# Nanobody edits against a helical face of a DUF465 protein

The surface covered by this nanobody was a mostly helical face of a DUF465 domain-containing protein from Sphingomonadales, where exposed leucines sat among lysines and acidic residues. All structures and binding effects here were model predictions, and experiments might show something different.

Target sequence: MSQHTPNELTKIFARDREVVTRLKASDAHFARLADEYHEVNRQVHRIEAETEAASDERFETLKKQRLKLLDELTAIVSHARTAA

Starting nanobody: EVQLVESGGGLVQPGGSLTLSCAASGFTFSRFLMAWYRQAPGKKRELVAGVSLFGNTLYMDSVKGRFTISRDNAKNSVYLQMNSLRAEDTAVYYCAAEELFSTELSYWGQGTLVTVSS

Folding the sequences together gives this model.
């Protein structure tokens, strides 16, 4: 659905699409993390495309936040895959 | 006791390559985000690259396409392959371990010096 933003969750979790769909519908914690990931990812990409200014420190913080959110999401997806 | 020990630093010509290694002990390596930072003289320590628990990576724009971070959980080690080195890459490089859900808890190595000079 997003055609211009790299690192989207739909591509990252392409092999777990059904699990992700279920989690987004039924797990409020997962849904909140996914929304937060999307927002952080959009901010990173605006800075990379130079349509938004940011200090070096803020850019580092956003990239680390994105990575940590992705790992939180990955942990939940992995657990749900094996618990099914 | 937590230890992170960097190695592989040295003097290299512009355009050259180096591989940095970081050996970790004293903590559950597989539960930590591993990162390389660097500090050039007179500058703040800055993030270079990171690798997550599940192998997801980040790179700062200044090194993207030239540096590759990787980890080997069986050996409790993280690596930084540095290619196409430039003078501005000269710095002390530090290995860091950051707990997944904490912005404040980290462990740091003592650093390894990389000098890029003709």
């Amino acid at each position: 659905m997003s055609q211009h933003t790299p690192n989207e969750l739909t591509k990252i979790f392409a092999r777990d699409r059904e699990v992700v769909t279920r989690l987004k519908a039924s797990d409020a914690h997962f849904a909140r993390l996914a929304d937060e990931y999307h927002e952080v990812n959009r901010q990173v990409h605006r800075i990379e495309a130079e349509t938004e200014a940011a200090s070096d420190e803020r850019f580092e913080t956003l990239k680390k936040q994105r990575l940590k959110l992705l790992d939180e999401l990955t942990a939940i997806v992995s657990h749900a895959r094996t618990a099914a | 006791e937590v230890q992170l020990v960097e190695s592989g630093g040295g003097l290299v010509q512009p355009g050259g390559s180096l591989t940095l290694s970081c050996a970790a002990s004293g903590f559950t390596f597989s539960r930590f985000l591993m990162a390389w930072y660097r500090q050039a003289p007179g500058k703040k320590r800055e993030l270079v690259a990171g690798v997550s628990l599940f192998g997801n990576t980040l790179y700062m724009d200044s090194v993207k396409g030239r540096f590759t971070i990787s980890r080997d959980n069986a050996k409790n080690s993280v690596y930084l392959q540095m290619n196409s080195l430039r003078a501005e890459d000269t710095a002390v490089y530090y290995c860091a371990a950051e707990e997944l859900f904490s912005t404040e808890l980290s462990y740091w190595g003592q650093g390894t010096l990389v000098t890029v000079s003709s």

Numbering runs sequentially along each chain, with no antibody scheme. In the starting model, the nanobody's CDR2 lay along the target from K63 to A75, its framework covered target F59 and E60, and its CDR3 reached target K64, K68 and E72. Each variant was built from and compared with the template, meaning the best design up to that point.

## CDR2 along target L67 and D71

G50P/F101H changed a CDR2 glycine that grazed target L67 and a CDR3 phenylalanine that rested on target E72. The predicted effect was negative, and the starting design remained the template. The variant could not be placed reliably on the target. Proline may have strained the backbone, but the two edits could not be separated.

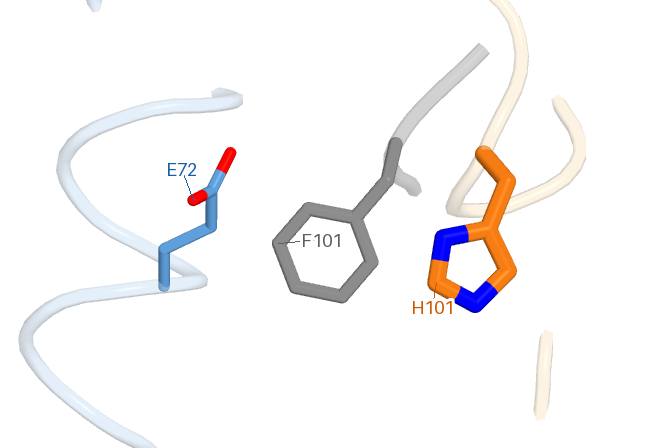
F101H beside target E72, with the old side chain gray, the new one orange and the target blue. Dashes in these pictures mark polar contacts in a single prediction; the discussion ignores those that don't recur across predictions.

S52G removed a CDR2 side chain that lay against target L67 and hydrogen-bonded to target D71. This had a positive predicted effect, and G52 entered the template. Glycine only brushed those residues, and binder N56 lost its hydrogen bond to target D71, but binder L53 now packed there. The extra room or backbone freedom may have let the loop settle better against the helix.

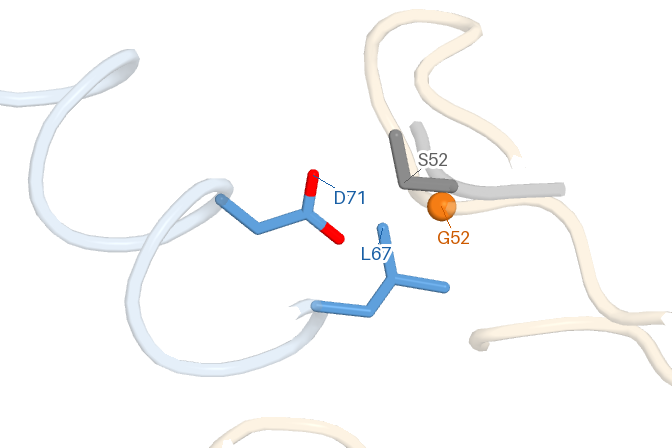
S52G near target L67 and D71.

N56S/L58H altered two CDR2 residues: the asparagine touched target L70, while the leucine lay across target K63, K64 and L67. The predicted effect was strongly negative, and both edits were dropped. No dependable binding geometry emerged. Histidine may be a poor substitute for leucine on a patch made of leucine and lysine carbon chains, though shortening residue 56 could also have mattered.

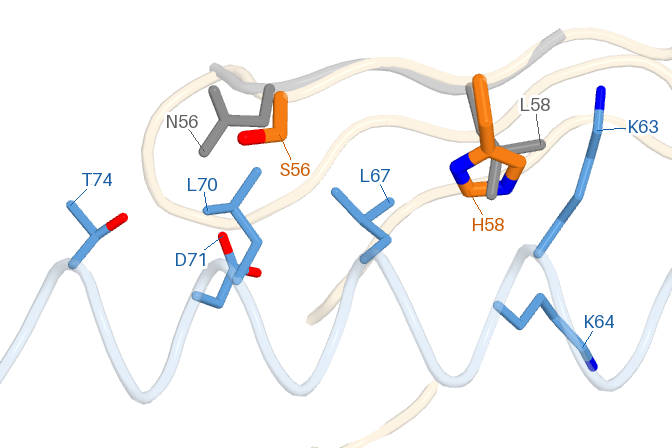
N56S/L58H laid onto the template's pose, near target K63, K64, L67 and L70.

## The loop tips around target D71

In F54L/S102N, the original CDR2 phenylalanine covered target D71, T74 and A75, whereas the CDR3 serine had no lasting contact. With a neutral predicted effect, the template stood. Binder L54 kept target T74 and A75, and N102 stayed free. Binder positions 53, 54 and 100 stopped packing on target D71, while N56 regained its hydrogen bond there, perhaps offsetting the loss.

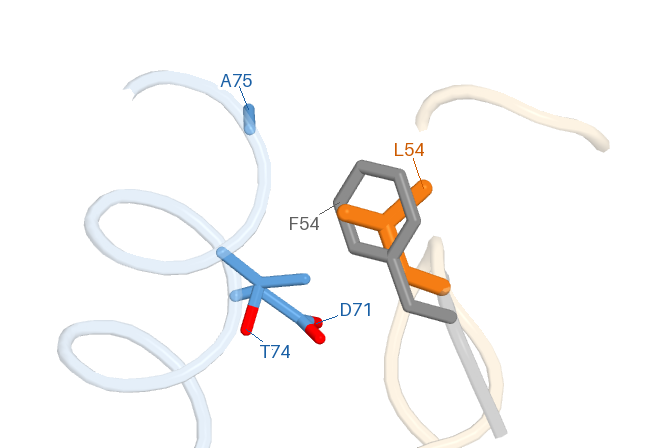
F54L beside target D71, T74 and A75.

F54Y alone added a hydroxyl to the ring covering target D71, T74 and A75. The predicted effect was negligible, so phenylalanine stayed. Tyrosine held the same contacts, and binder N56 gained a hydrogen bond to target T74. The ring apparently did the same job either way in this template.

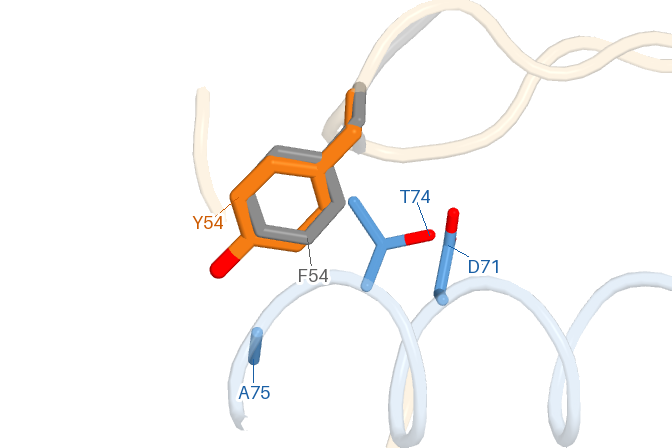
F54Y with target D71, T74 and A75.

L53I/F101Y replaced a CDR2 leucine that met target D71 through packing and a backbone hydrogen bond, along with the CDR3 ring on target E72. Its predicted effect was neutral, and neither edit was kept. Both new residues reproduced the old contacts, as might be expected from such similar side chains.

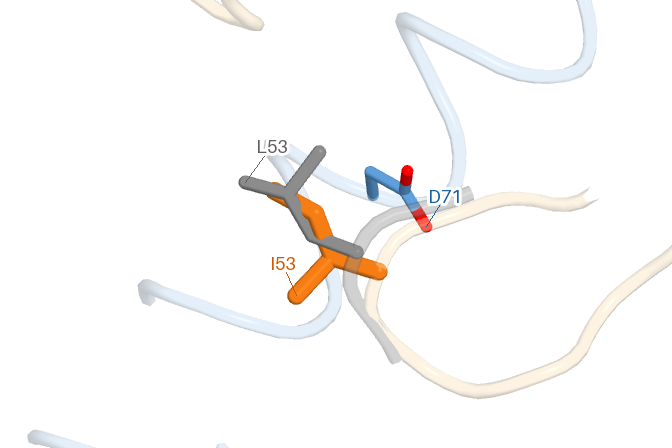
L53I next to target D71.

L100I/F101L edited CDR3, where the leucine touched target K68 and D71 and the phenylalanine touched target E72. The prediction was essentially unchanged, as was the template. Binder I100 retained only target K68, and L101 had no persistent partner, suggesting that the lost contacts had contributed little.

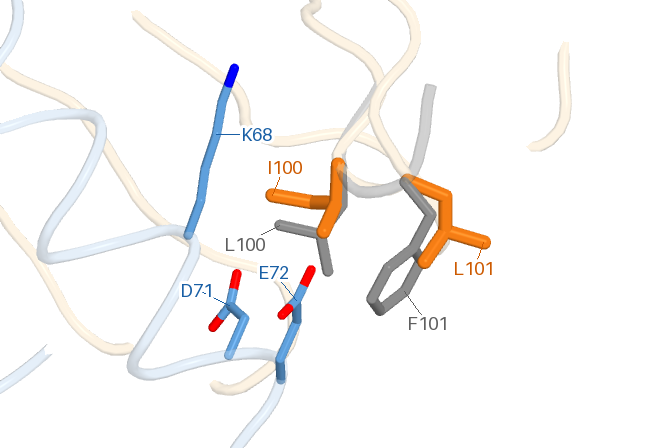
L100I/F101L near target K68, D71 and E72.

L53P/S102Y changed the CDR2 leucine that packed and backbone-bonded to target D71, plus the unengaged CDR3 serine. Here the predicted effect was positive, and both edits were carried forward. Binder P53 still packed on target D71, while the backbone hydrogen bond passed to F54. Binder N56 gained hydrogen bonds to target D71 and T74, L100 left that aspartate, and Y102 found no steady partner. Proline has no backbone NH and restricts loop shape, so it may have encouraged this rearrangement, although it was not tested alone.

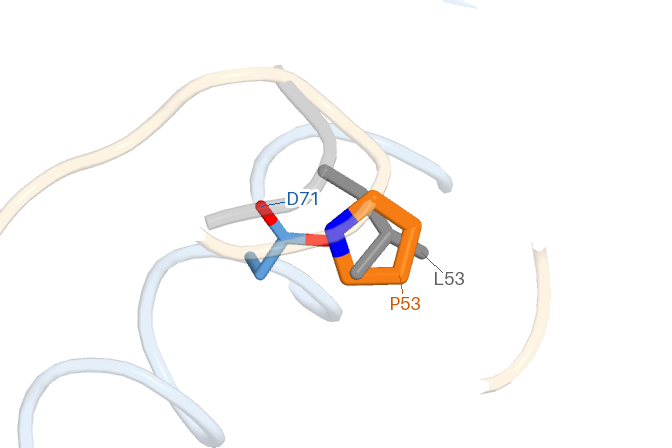
L53P beside target D71.

F54L/E99Q exchanged the CDR2 ring over target D71, T74 and A75 and a CDR3 glutamate that skimmed target K68. The pair had a negative predicted effect and was discarded. Binder L54 preserved the phenylalanine's contacts, and Q99 gained a backbone hydrogen bond to target K68, so the contacts did not explain the result. Losing a negative charge near the target's lysines was one possible cause.

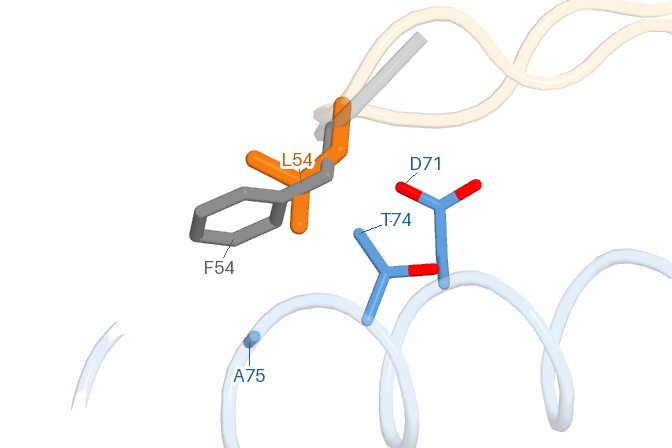
F54L with target D71, T74 and A75.

G52S/E99S restored serine where the CDR2 glycine lightly touched target L67 and D71, and shortened the glutamate near target K68. The predicted effect came out negative, leaving the template in place. Binder S52 packed on target L67 and D71 and hydrogen-bonded to the latter, and binder K64 formed a salt bridge with target E48. However, binder L33, P53 and M60 lost packing on target K68, D71 and F59, respectively. This fit the earlier preference for glycine, though the lost charge may have contributed.

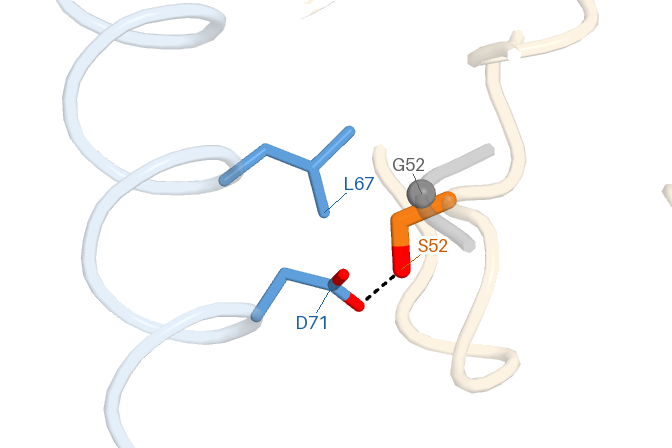
G52S near target L67 and D71.

## CDR3 by the target lysines, and the CDR2 ring

Y102S/L105P changed two CDR3 residues, neither in steady contact with the target. The predicted effect was positive, and this variant became the template. Binder S102 and T103 made backbone hydrogen bonds to target K68 and K64, respectively, while P105 just grazed target K64. Binder E98 gained packing on target K68 as L100 lost it. Since serine at 102 had been unengaged earlier, proline plausibly reshaped the loop, but the edits were only tested together.

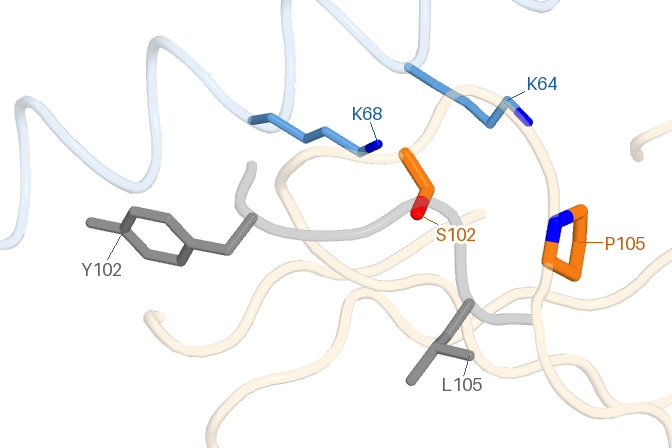
Y102S/L105P near target K64 and K68, with the old binder laid onto the new pose.

F54Y was then made in this template, where the phenylalanine covered target D71, T74 and A75 and backbone-bonded to the aspartate. Its predicted effect was strongly negative, and it was rejected. The model gave no trustworthy placement, so there were no contacts to explain why. The same edit had been neutral before P53 and P105 arrived; perhaps the stiffer loops could no longer accommodate the hydroxyl.

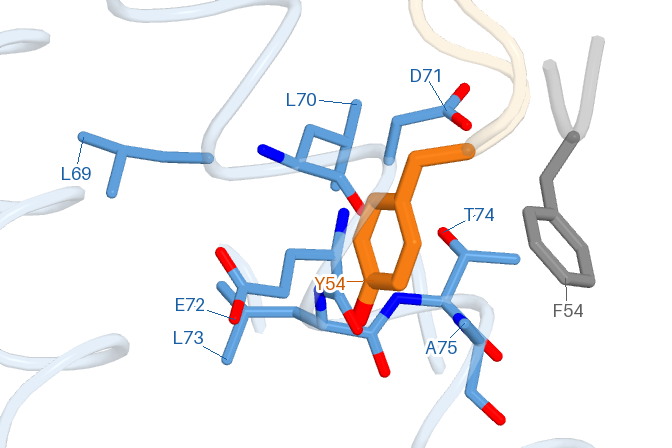
F54Y laid onto the template's pose, beside target residues L69 through A75.

S102E/P105Y replaced the CDR3 serine backbone-bonded to target K68 and the proline at the edge of target K64. A negative predicted effect kept both edits out. Binder E102 only brushed target K68 despite their opposite charges, and Y105 made no lasting contact. Binder F101 regained target E72, but framework M60 lost target F59 and K63. Removing proline may have undone a useful loop shape.

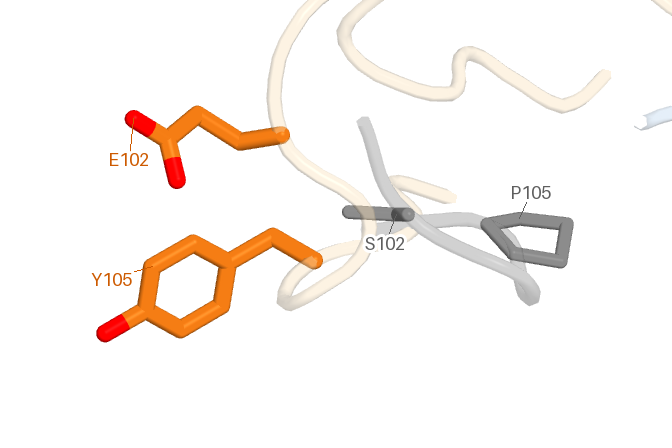
S102E/P105Y, with the old binder laid onto the new pose and no target residue close enough to draw.

## The center of the face, around target L67

G50W put the largest side chain where the CDR2 glycine had scarcely reached target L67. The predicted effect was large and negative, so glycine stayed. Tryptophan packed on target K64, L67 and K68, but binder L33 and L58 both lost target L67, and framework L47 lost its backbone hydrogen bond to target E60. The indole probably acted as a wedge, making its own contacts at its neighbors' expense.

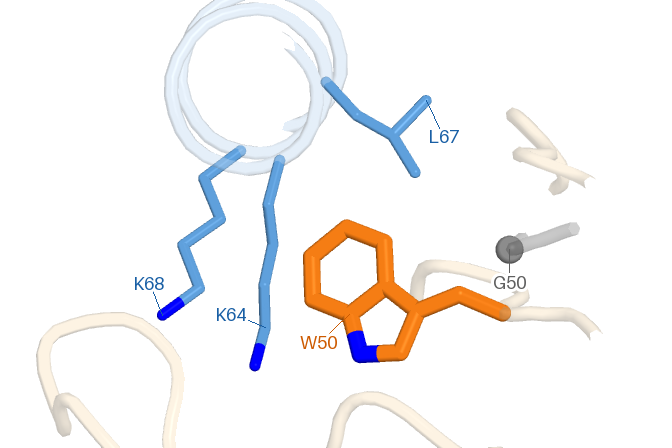
G50W among target K64, L67 and K68.

L58N/E98D changed the CDR2 leucine spanning target K63, K64 and L67 and the CDR3 glutamate that packed and salt-bridged with target K64 and K68. The variant was set aside with a sharply negative predicted effect, and its position on the target was uncertain. Asparagine offers less nonpolar surface, and aspartate keeps the charge with less reach, so either edit could have been responsible.

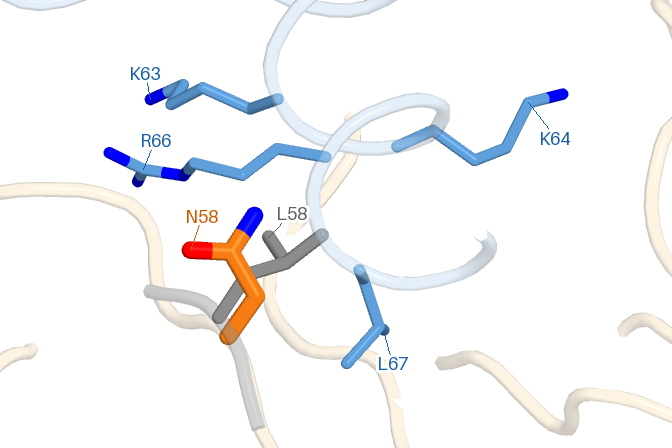
L58N near target K63, K64, R66 and L67.

## The loops along target K68 to H79

P53D/S102R introduced charges in place of the proline resting on target D71 and the serine backbone-bonded to target K68. The predicted effect was neutral, and the template was retained. Binder D53 made a backbone hydrogen bond to target D71 as N56 lost its own, R102 kept the bond to target K68, and binder L33 gained packing on target K64. Bonding through the backbone may explain why both positions tolerated a like charge nearby.

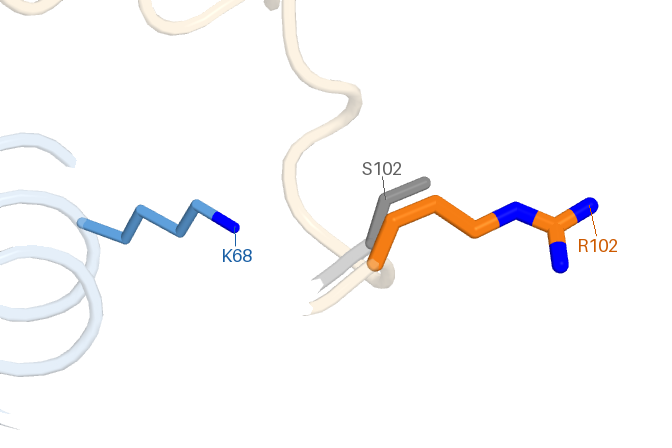
S102R beside target K68.

F54W/T57V enlarged the ring on target D71, T74 and A75 and replaced a CDR2 threonine in marginal contact with target L67. There was no appreciable predicted effect, and neither edit was adopted. Binder W54 kept the old contacts and extended to target S78 and H79, while V57 stayed marginal. Extra coverage at this rim seemed to add little.

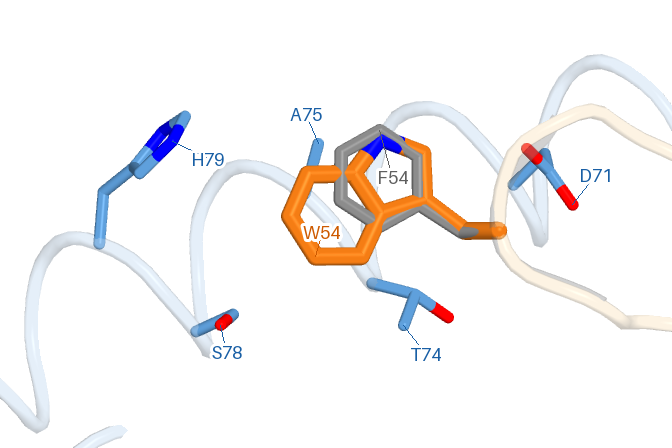
F54W with target D71, T74, A75, S78 and H79.

N56D/L58I edited the asparagine that packed on target L70 and hydrogen-bonded to target D71 and T74, together with the leucine over target K63, K64 and L67. The predicted effect was heavily negative, and the template stood. No reliable complex was modelled. Aspartate would replace a hydrogen-bond donor with a negative charge beside target D71, and isoleucine's branching might fit the central patch poorly.

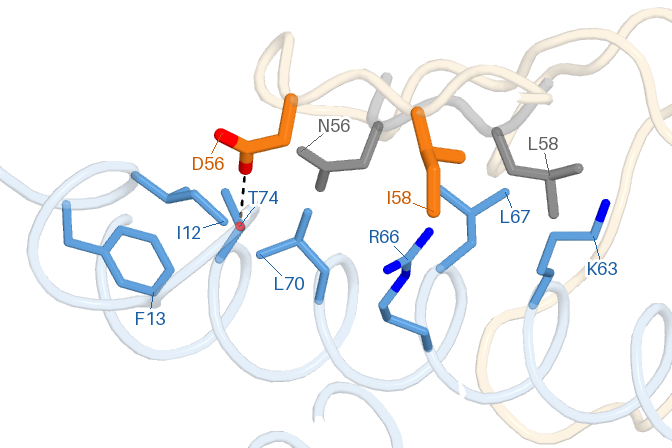
N56D/L58I laid onto the template's pose, near target K63, L67, L70 and T74.

## The interface as a whole

The best design carried S52G/L53P/L105P, with position 102 back at serine. Relative to the start, the predicted effect was strongly positive, and the interface was modelled with confidence.

Final nanobody: EVQLVESGGGLVQPGGSLTLSCAASGFTFSRFLMAWYRQAPGKKRELVAGVGPFGNTLYMDSVKGRFTISRDNAKNSVYLQMNSLRAEDTAVYYCAAEELFSTEPSYWGQGTLVTVSS

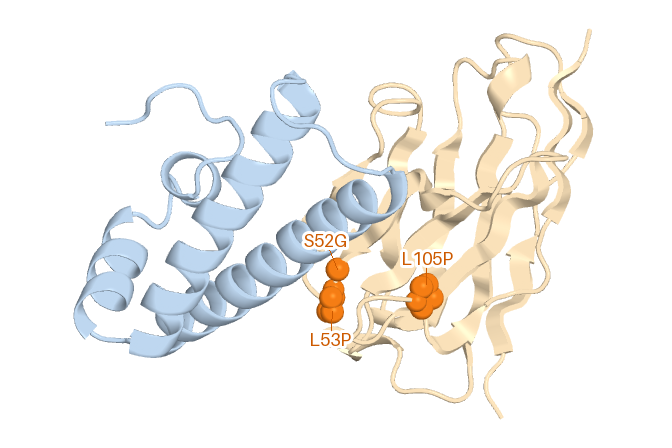
The final complex, with the target pale blue, the binder pale orange and side chains that differ from the start as orange spheres.

The predictions favored a close, nonpolar fit around target L67, with leucines at binder 33 and 58 and glycines at 50 and 52. Around target D71 and T74, they favored a CDR2 offering backbone hydrogen bonds and the amide of N56. Proline suited binder 53 without being essential, and phenylalanine suited 54, where tryptophan was also tolerated.

Against target K64 and K68, the favored binder combined the long acidic side chain of E98 with backbone hydrogen bonds from E99, S102 and T103, in a loop carrying P105. Its framework Y37, L47 and M60 completed the interface along target F59 to K64.

The clearest things to avoid were bulk at binder 50 and, once both prolines were present, tyrosine at 54. Every variant that replaced binder N56, L58, E98, E99 or P105 also had a negative predicted effect, although each of those edits came paired with another.